Engineer: The binder covers a surface of TonB, from Alphaproteobacteria, made of helices, a neighboring strand and nearby loops.

The target sequence is MINVKTVLKVAALVSALSLPLSFAQTASAGDIKSWQTSIVKLVAKKQVYPRAAMADELEGKAKVKISIDRSGAITSHELIESSGHEVFDQEVEALVARINPLPTPPAELSDNNLSFVLPLTWAIN

The starting minibinder, 71 residues long, is RLVTPGERERMRRAFERTYFENLANAQEALGGPVSPAAVEEIFEELRGDVRENFERLMREANEERRAAAAQ

Co-folded model of the target and the binder:
Amino acid sequence: MINVKTVLKVAALVSALSLPLSFAQTASAGDIKSWQTSIVKLVAKKQVYPRAAMADELEGKAKVKISIDRSGAITSHELIESSGHEVFDQEVEALVARINPLPTPPAELSDNNLSFVLPLTWAIN
Amino acid sequence: RLVTPGERERMRRAFERTYFENLANAQEALGGPVSPAAVEEIFEELRGDVRENFERLMREANEERRAAAAQ
Repeated sequence: MINVKTVLKVAALVSALSLPLSFAQTASAGDIKSWQTSIVKLVAKKQVYPRAAMADELEGKAKVKISIDRSGAITSHELIESSGHEVFDQEVEALVARINPLPTPPAELSDNNLSFVLPLTWAIN
Repeated sequence: RLVTPGERERMRRAFERTYFENLANAQEALGGPVSPAAVEEIFEELRGDVRENFERLMREANEERRAAAAQ
């Protein structure tokens, strides 16, 4: 337990030094699983519950297909499952902009596998 | 109308549970099945960030409600 928390503290310290992308990319290079986890963490940090939706106690789910280039820059996205609420669908657009660019994909991930689907959920209860 | 401290705490817990669900769903979507323990470790790393995002959201929502009531 202490060893795991020590590793996490080191990663957080690098992020606090205003060089998080460089360190995270180095740590994730050459490992698809680590790269995928980096994306999950980034999305979780940047996801927001829209203020209007919180005020109206709205809940929703959406799915967005994201495509990137070899550098990690998002080249396109497509809302493939609408939440049914404009406020959440607009937040998907904002989220995509906030997470761009993604961590650089490892060389092992082929160019044909630079697209994926993110499920998003907004629930209060 | 402002949220009471008890209501705020219940909403905060639900908000954090939603982030946990999103972590699990996103990890499975990208990397296939994952253990709950692995997801829980990632969530614990992000718990502070999630709490700060909730607190910011609540401050912004209360400011909007006060502005609307003053109109």

Analyst: It meets that surface with two helices and the loop between them. Every structure and outcome in this ranked series of variants is computed, with no assay behind it.

Engineer: Binder T18, in helix 1, rests against target W122 and A123 and hydrogen-bonds to the A123 backbone. Is T18L predicted to make the binder stickier?

Analyst: No, less sticky in the prediction, with no reliable placement on the target. Leucine's side chain cannot make that hydrogen bond, which may be the cost.

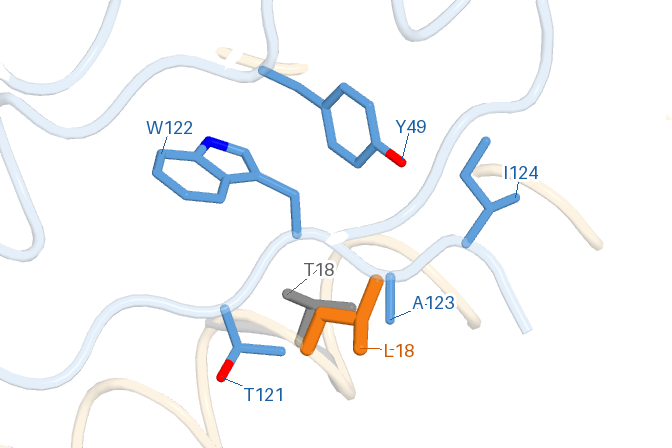
T18L overlaid on the parent's pose near target Y49, W122 and A123, with the old side chain gray, the new one orange and target residues blue. Each close-up shows one of several predicted models, with close polar atoms joined by dashes; the text follows the consensus of the predictions, so the two can differ.

Engineer: Binder N25, in helix 1, only grazes P119 and T121 on the target strand. Does N25L improve predicted binding?

Analyst: No, it makes predicted binding worse. The pose is uncertain, though a polar side chain plausibly suits the strand's edge better.

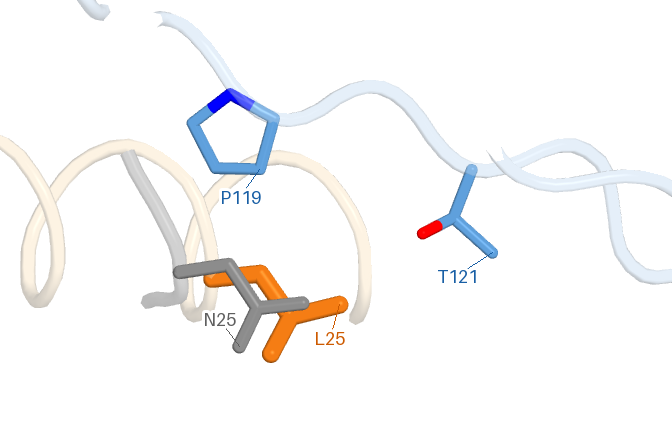
N25L beside target P119 and T121.

Engineer: Binder L46, in helix 2, lies against target K41 and K45. Is the L46Y variant predicted to be the better binder?

Analyst: No, predicted worse. No dependable arrangement emerges; tyrosine may be too bulky beside the lysines' hydrocarbon stems.

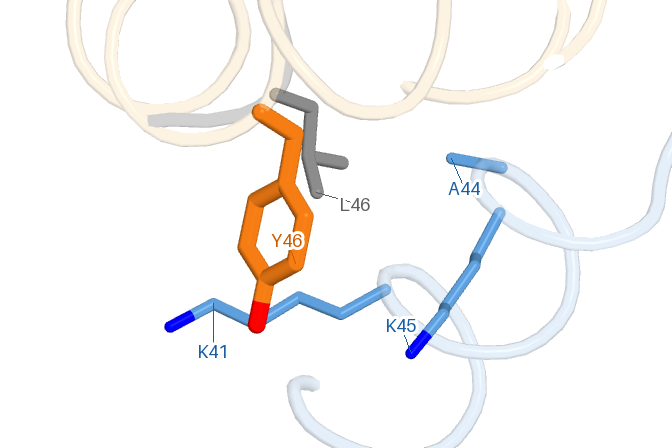
L46Y near target K41, A44 and K45.

Engineer: L46A+D49A changes that same leucine along with binder D49, which brushes target K45. Is it expected to keep, gain or lose binding?

Analyst: It is expected to lose binding, and its placement is unclear. Alanines may leave the lysines poorly covered, but neither mutation is isolated.

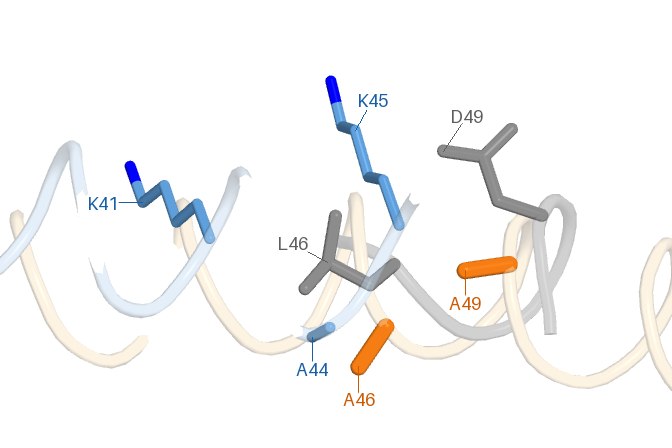
L46A+D49A overlaid on the parent's pose near target K41, A44 and K45.

Engineer: Binder L23, in helix 1, touches target A44. Does L23V make the modelled binder stickier?

Analyst: No, about equally sticky as modelled, so the parent stays. Valine touches target V40 instead, perhaps an even hydrophobic trade. Binder N22 gains packing with target Q47, while binder Q27 loses its hydrogen bond to target T37.

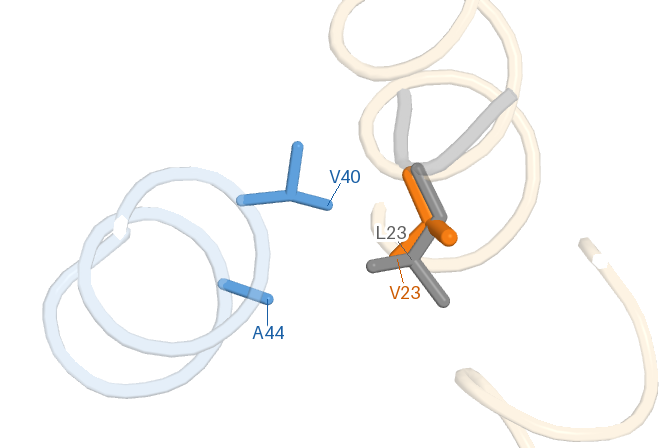
L23V with target V40 and A44.

Engineer: Binder L30, in helix 1, nestles against target Q36, I39 and F116, while binder N25 skims the strand. Does N25S+L30S improve computed binding?

Analyst: No, computed binding worsens, with no trustworthy pose. Serine probably covers the hydrophobic patch less well than leucine, although either mutation could be responsible.

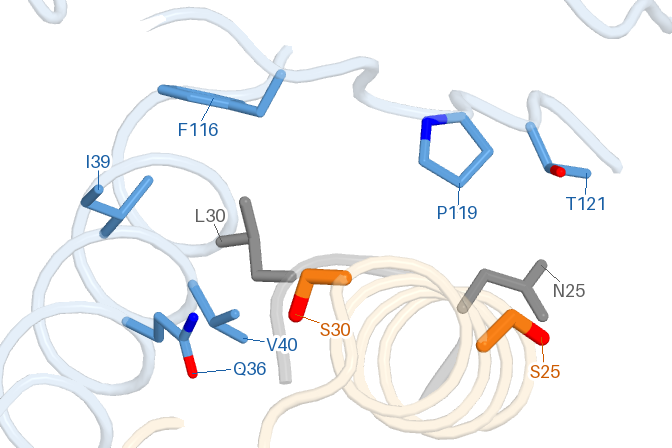
N25S+L30S overlaid on the parent's pose near target Q36, I39, F116, P119 and T121.

Engineer: Binder A61, in helix 2, scarcely reaches target R51. Is A61I predicted to be the better binder?

Analyst: Yes, predicted better, and it becomes the parent. Isoleucine presses against target R51 and M54. The added nonpolar contact seems to outweigh losses elsewhere, including binder E60's salt bridge to R51.

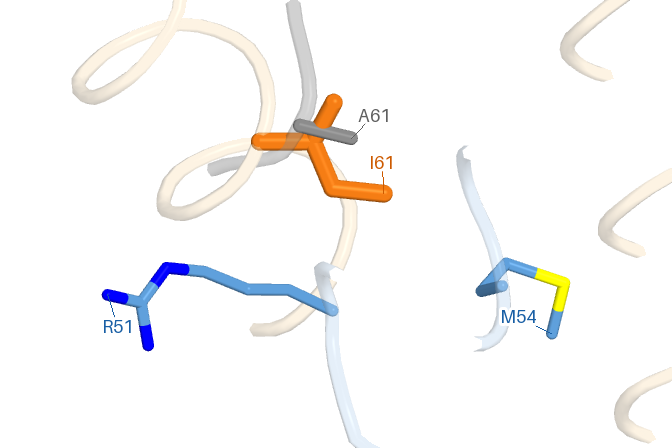
A61I beside target R51 and M54.

Engineer: Binder N22, in helix 1, contacts target L120 and T121 and hydrogen-bonds to Q47 and the T121 backbone. Is N22M expected to keep, gain or lose binding?

Analyst: A large loss is expected. Methionine lies against target V43, A44 and Q47, leaving the strand and giving up the hydrogen bonds. That suggests asparagine's amide matters as a polar bridge between the target's loop and strand.

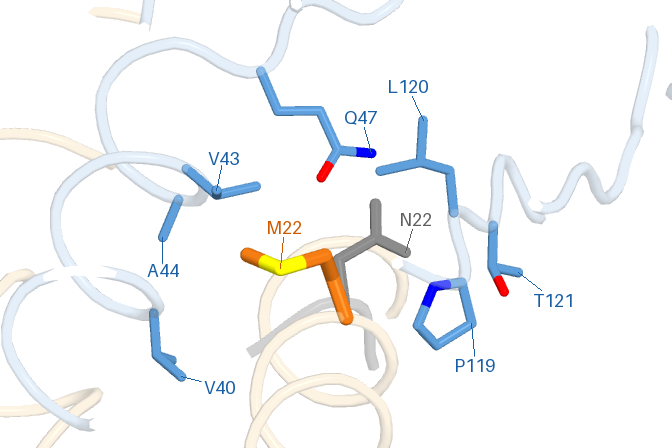
N22M among target V43, A44, Q47, L120 and T121.

Engineer: Binder Y19, in helix 1, touches target A44 and Q47 and hydrogen-bonds to the A44 backbone; binder I61 covers target R51 and M54. Is Y19L+I61Q predicted to be stickier?

Analyst: No, far less sticky by prediction. Leucine retains only the A44 packing, glutamine hardly reaches target R51 and A55, and binder F15 loses target M54. Reduced hydrophobic cover around M54 is a plausible cause, though the mutations' effects cannot be separated.

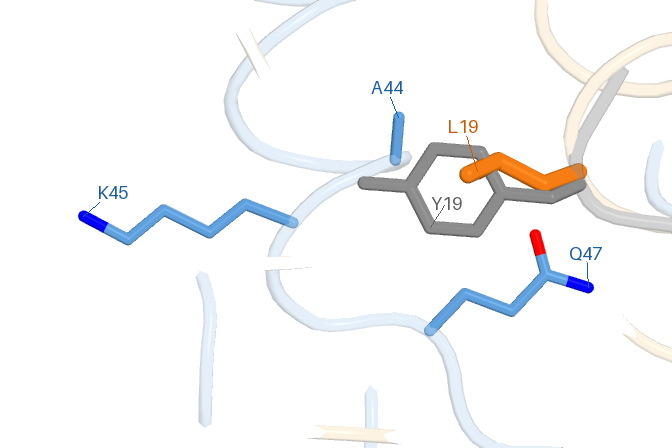
Y19L near target A44, K45 and Q47.

Engineer: Binder G32, in the connecting loop, has no lasting contact with the target. Does G32L improve predicted binding?

Analyst: Yes, the predicted gain is large, and G32L joins A61I in the parent. Leucine settles against K33, Q36 and T37 on the target helix, probably burying surface that glycine leaves open.

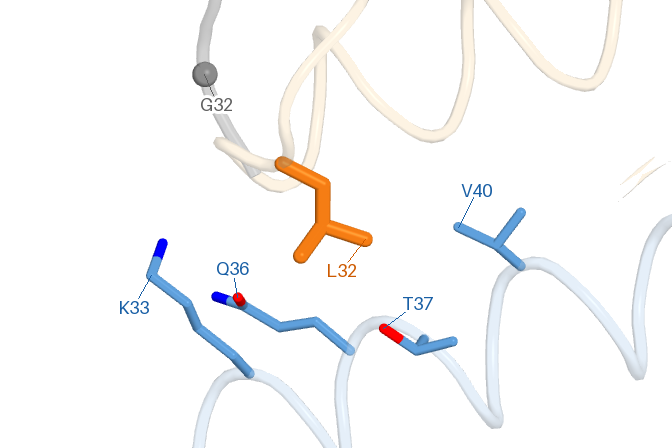
G32L near target K33, Q36 and T37, with the old binder overlaid on the new pose.

Engineer: Binder R17, in helix 1, leans on target N125. Is R17K predicted to be the better binder?

Analyst: No, predicted comparable, so the parent keeps arginine. Lysine adds contact with target A123 and a hydrogen bond to the N125 backbone, but these bring no evident benefit.

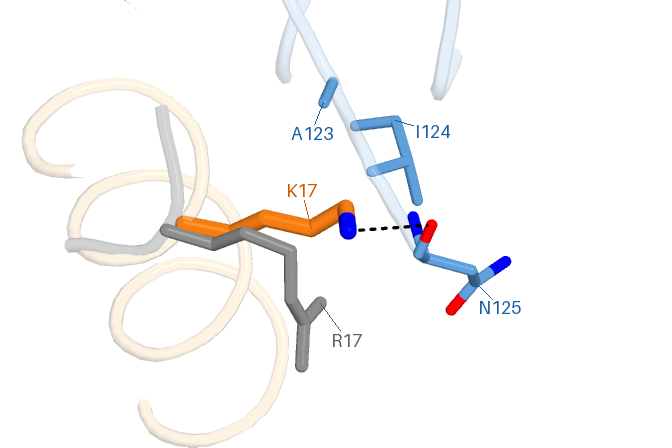
R17K beside target A123, I124 and N125.

Engineer: In helix 1, binder M11 touches target M54, and binder N25 now sits on target P119 and hydrogen-bonds to T121. Is M11Q+N25I expected to keep, gain or lose binding?

Analyst: It is expected to lose a great deal. Glutamine only skims M54, isoleucine keeps P119 without the T121 bond, and binder T18 loses target Y49. Either the weakened hydrophobic contact or the missing polar one could account for it.

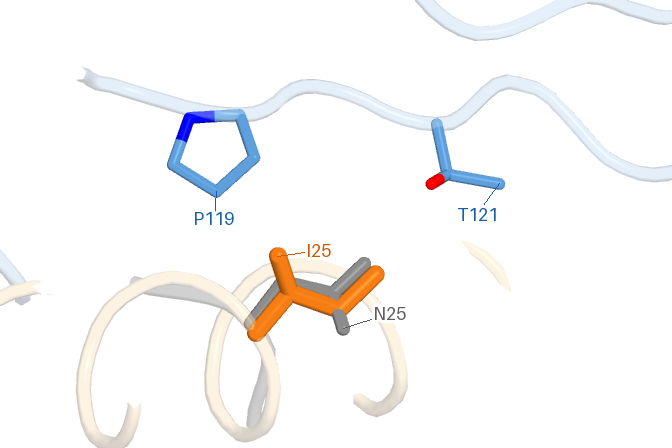
N25I next to target P119 and T121.

Engineer: Binder T18 now touches target Y49 and W122 and bonds to the A123 backbone, while binder Y19 still meets target A44 and Q47. Does T18I+Y19N make the modelled binder stickier?

Analyst: No, it is modelled as less sticky. Isoleucine shifts to target T121 and A123 without the hydrogen bond, and asparagine finds no consistent partner. Losing threonine's hydroxyl would fit the T18L result too, but Y19N may contribute.

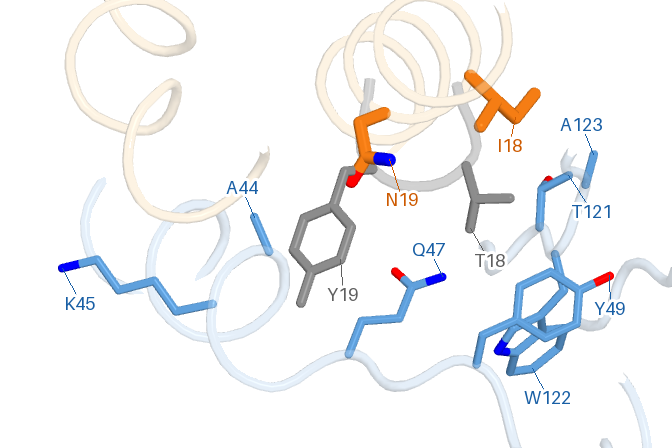
T18I+Y19N with target A44, Q47, Y49, T121, W122 and A123.

Engineer: Binder Q27, in helix 1, rests on target V40. Does Q27R improve computed binding?

Analyst: No, it makes computed binding worse. Arginine still touches V40, so the contacts do not explain it. Positive charge may be unwelcome beside this lysine-rich target helix.

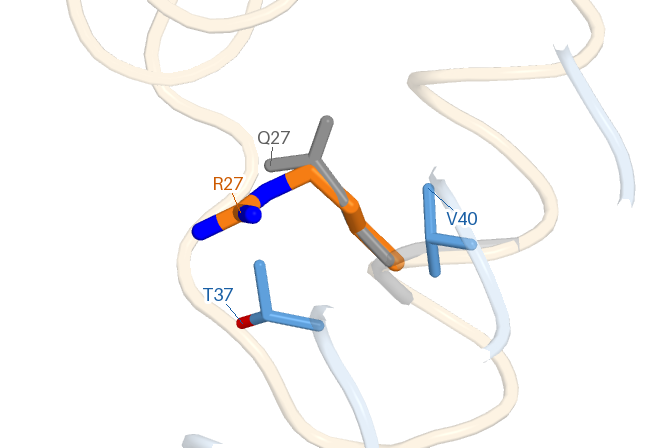
Q27R near target T37 and V40.

Engineer: Binder L32 covers target K33, Q36 and T37, and binder E45, in helix 2, lies along target K41 and forms a salt bridge with it. Is L32G+E45D predicted to be the better binder?

Analyst: No, predicted far worse. Glycine gives up the loop's contacts, while the shorter aspartate keeps the salt bridge without the packing. Undoing G32L probably costs much, given its effect alone, but E45D's share is unknown.

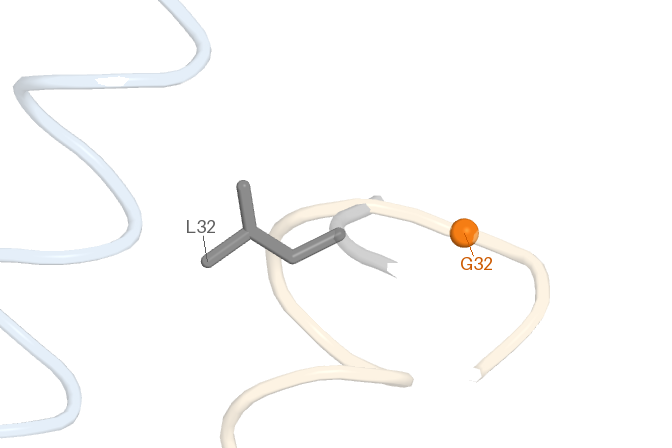
L32G with the old binder overlaid on the new pose and no target residue close enough to draw.

Engineer: Binder R17 touches target N125, and binder Y19 contacts target A44 and Q47, bonding to the A44 backbone. Is R17K+Y19V expected to keep, gain or lose binding?

Analyst: It is expected to gain binding, and both mutations enter the parent. Lysine again reaches target A123 and bonds to the N125 backbone, while valine merely brushes Q47. Since R17K alone is neutral on the same parent, Y19V appears to make the difference, at least alongside lysine. Its sparse contacts do not show why.

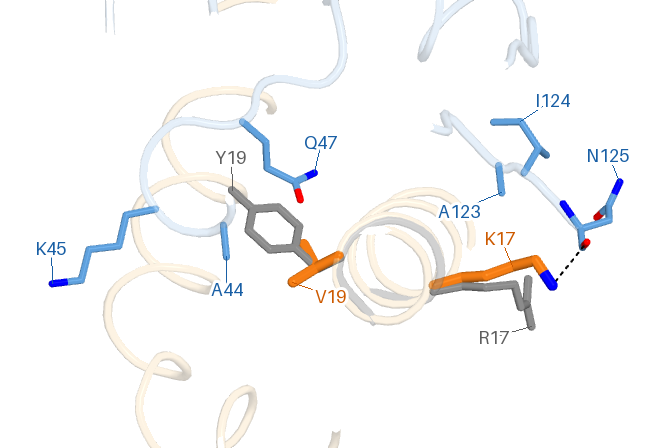
R17K+Y19V with target A44, Q47, A123 and N125.

Engineer: Binder E21, in helix 1, lightly touches target T121 and A123, and binder I61 sits against target R51. Is E21Y+I61Y predicted to be stickier?

Analyst: No, much less sticky in the prediction. Binder Y21 lies on T121 and A123, binder Y61 keeps R51, and binder A14 loses target M54. The rings may be awkwardly large, but the contacts point to no clear culprit.

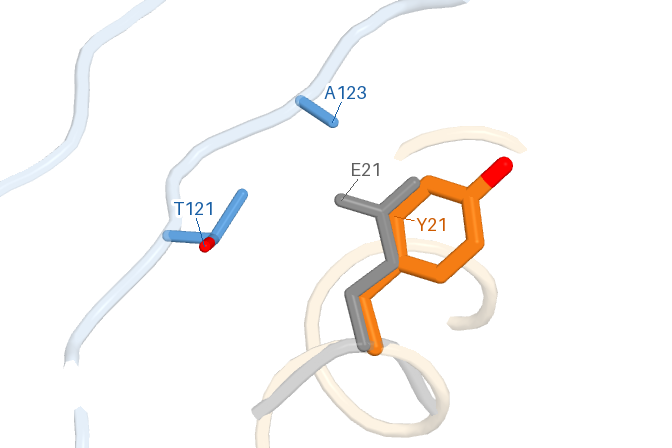
E21Y beside target T121 and A123.

Engineer: Binder A29, in helix 1, meets target P119, and binder L32 spans target K33, Q36 and T37. Does A29L+L32F improve predicted binding?

Analyst: No, predicted binding falls sharply. The new leucine reaches target I39 and F116, and its backbone bonds to Q36, but binder L30 loses F116 and binder N25 loses P119. Phenylalanine retains only K33. Together, the larger side chains seem to disturb a close fit.

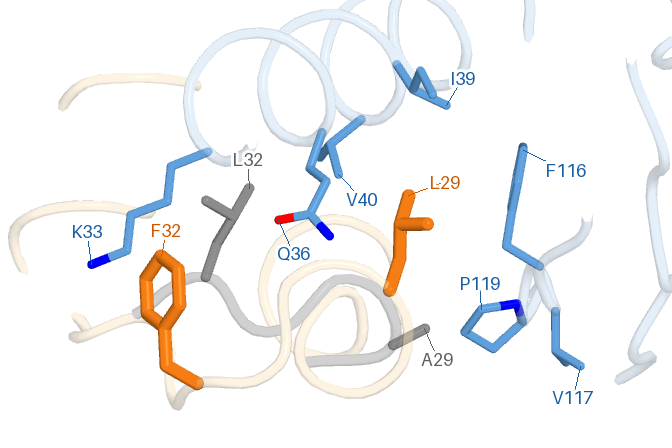
A29L+L32F among target K33, Q36, I39, F116 and P119.

Engineer: Binder L23 touches target A44, and binder E64, in helix 2, lies against target R51 and forms a salt bridge with it. Is L23I+E64A predicted to be the better binder?

Analyst: Yes, predicted better, and both are kept. Isoleucine holds A44, and alanine still touches R51 without the salt bridge. Binder I42, L46 and E60 gain contact with target K41, A44 and R51 respectively, while binder A29 loses target P119 and L46 loses target K45. Helix 2 may settle more favorably, though neither mutation can take the credit alone.

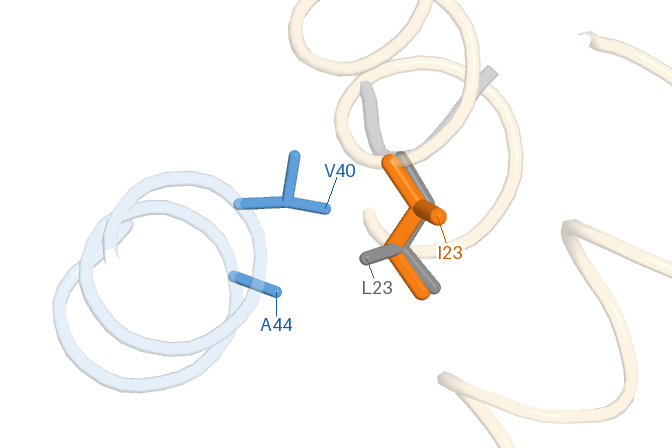
L23I near target V40 and A44.

Engineer: Which design ranks highest overall?

Analyst: The one carrying R17K+Y19V+L23I+G32L+A61I+E64A. It is predicted to bind far better than the start, with a confidently modelled interface.

Its sequence is RLVTPGERERMRRAFEKTVFENIANAQEALGLPVSPAAVEEIFEELRGDVRENFERLMREINEARRAAAAQ

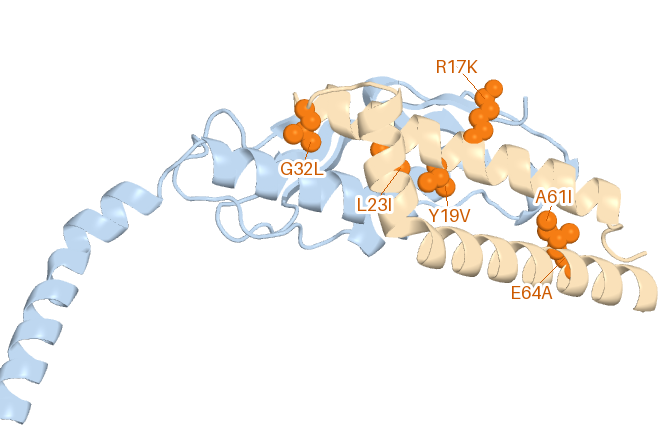
The whole final complex, with the target pale blue, the binder pale orange and side chains that differ from the start as orange spheres.

Engineer: What does this target want from a binder?

Analyst: The predictions favor medium-sized aliphatic side chains at both ends of the interface: binder L32 against target K33 and Q36, and binder I61 against target R51 and M54. They also favor leucine at binder position 46, beside target K41. Keeping binder L30 on target I39 and F116, and binder M11 on target M54, looks sensible, though that evidence comes from paired mutations.

Along the target strand and its adjoining loop, they favor small polar side chains that hydrogen-bond: binder T18 to the target's A123 backbone, binder N22 to target Q47 and T121, and binder N25 to target P119 and T121. Valine suits binder position 19 alongside K17, and the salt bridge from binder position 64 is dispensable alongside I23.

The predictions argue against hydrophobic replacements at binder positions 18, 22 and 25, arginine at 27, glycine at 32 and tyrosine at 46. Aromatic rings at 32 and 61 also fare poorly, each in the company of another mutation.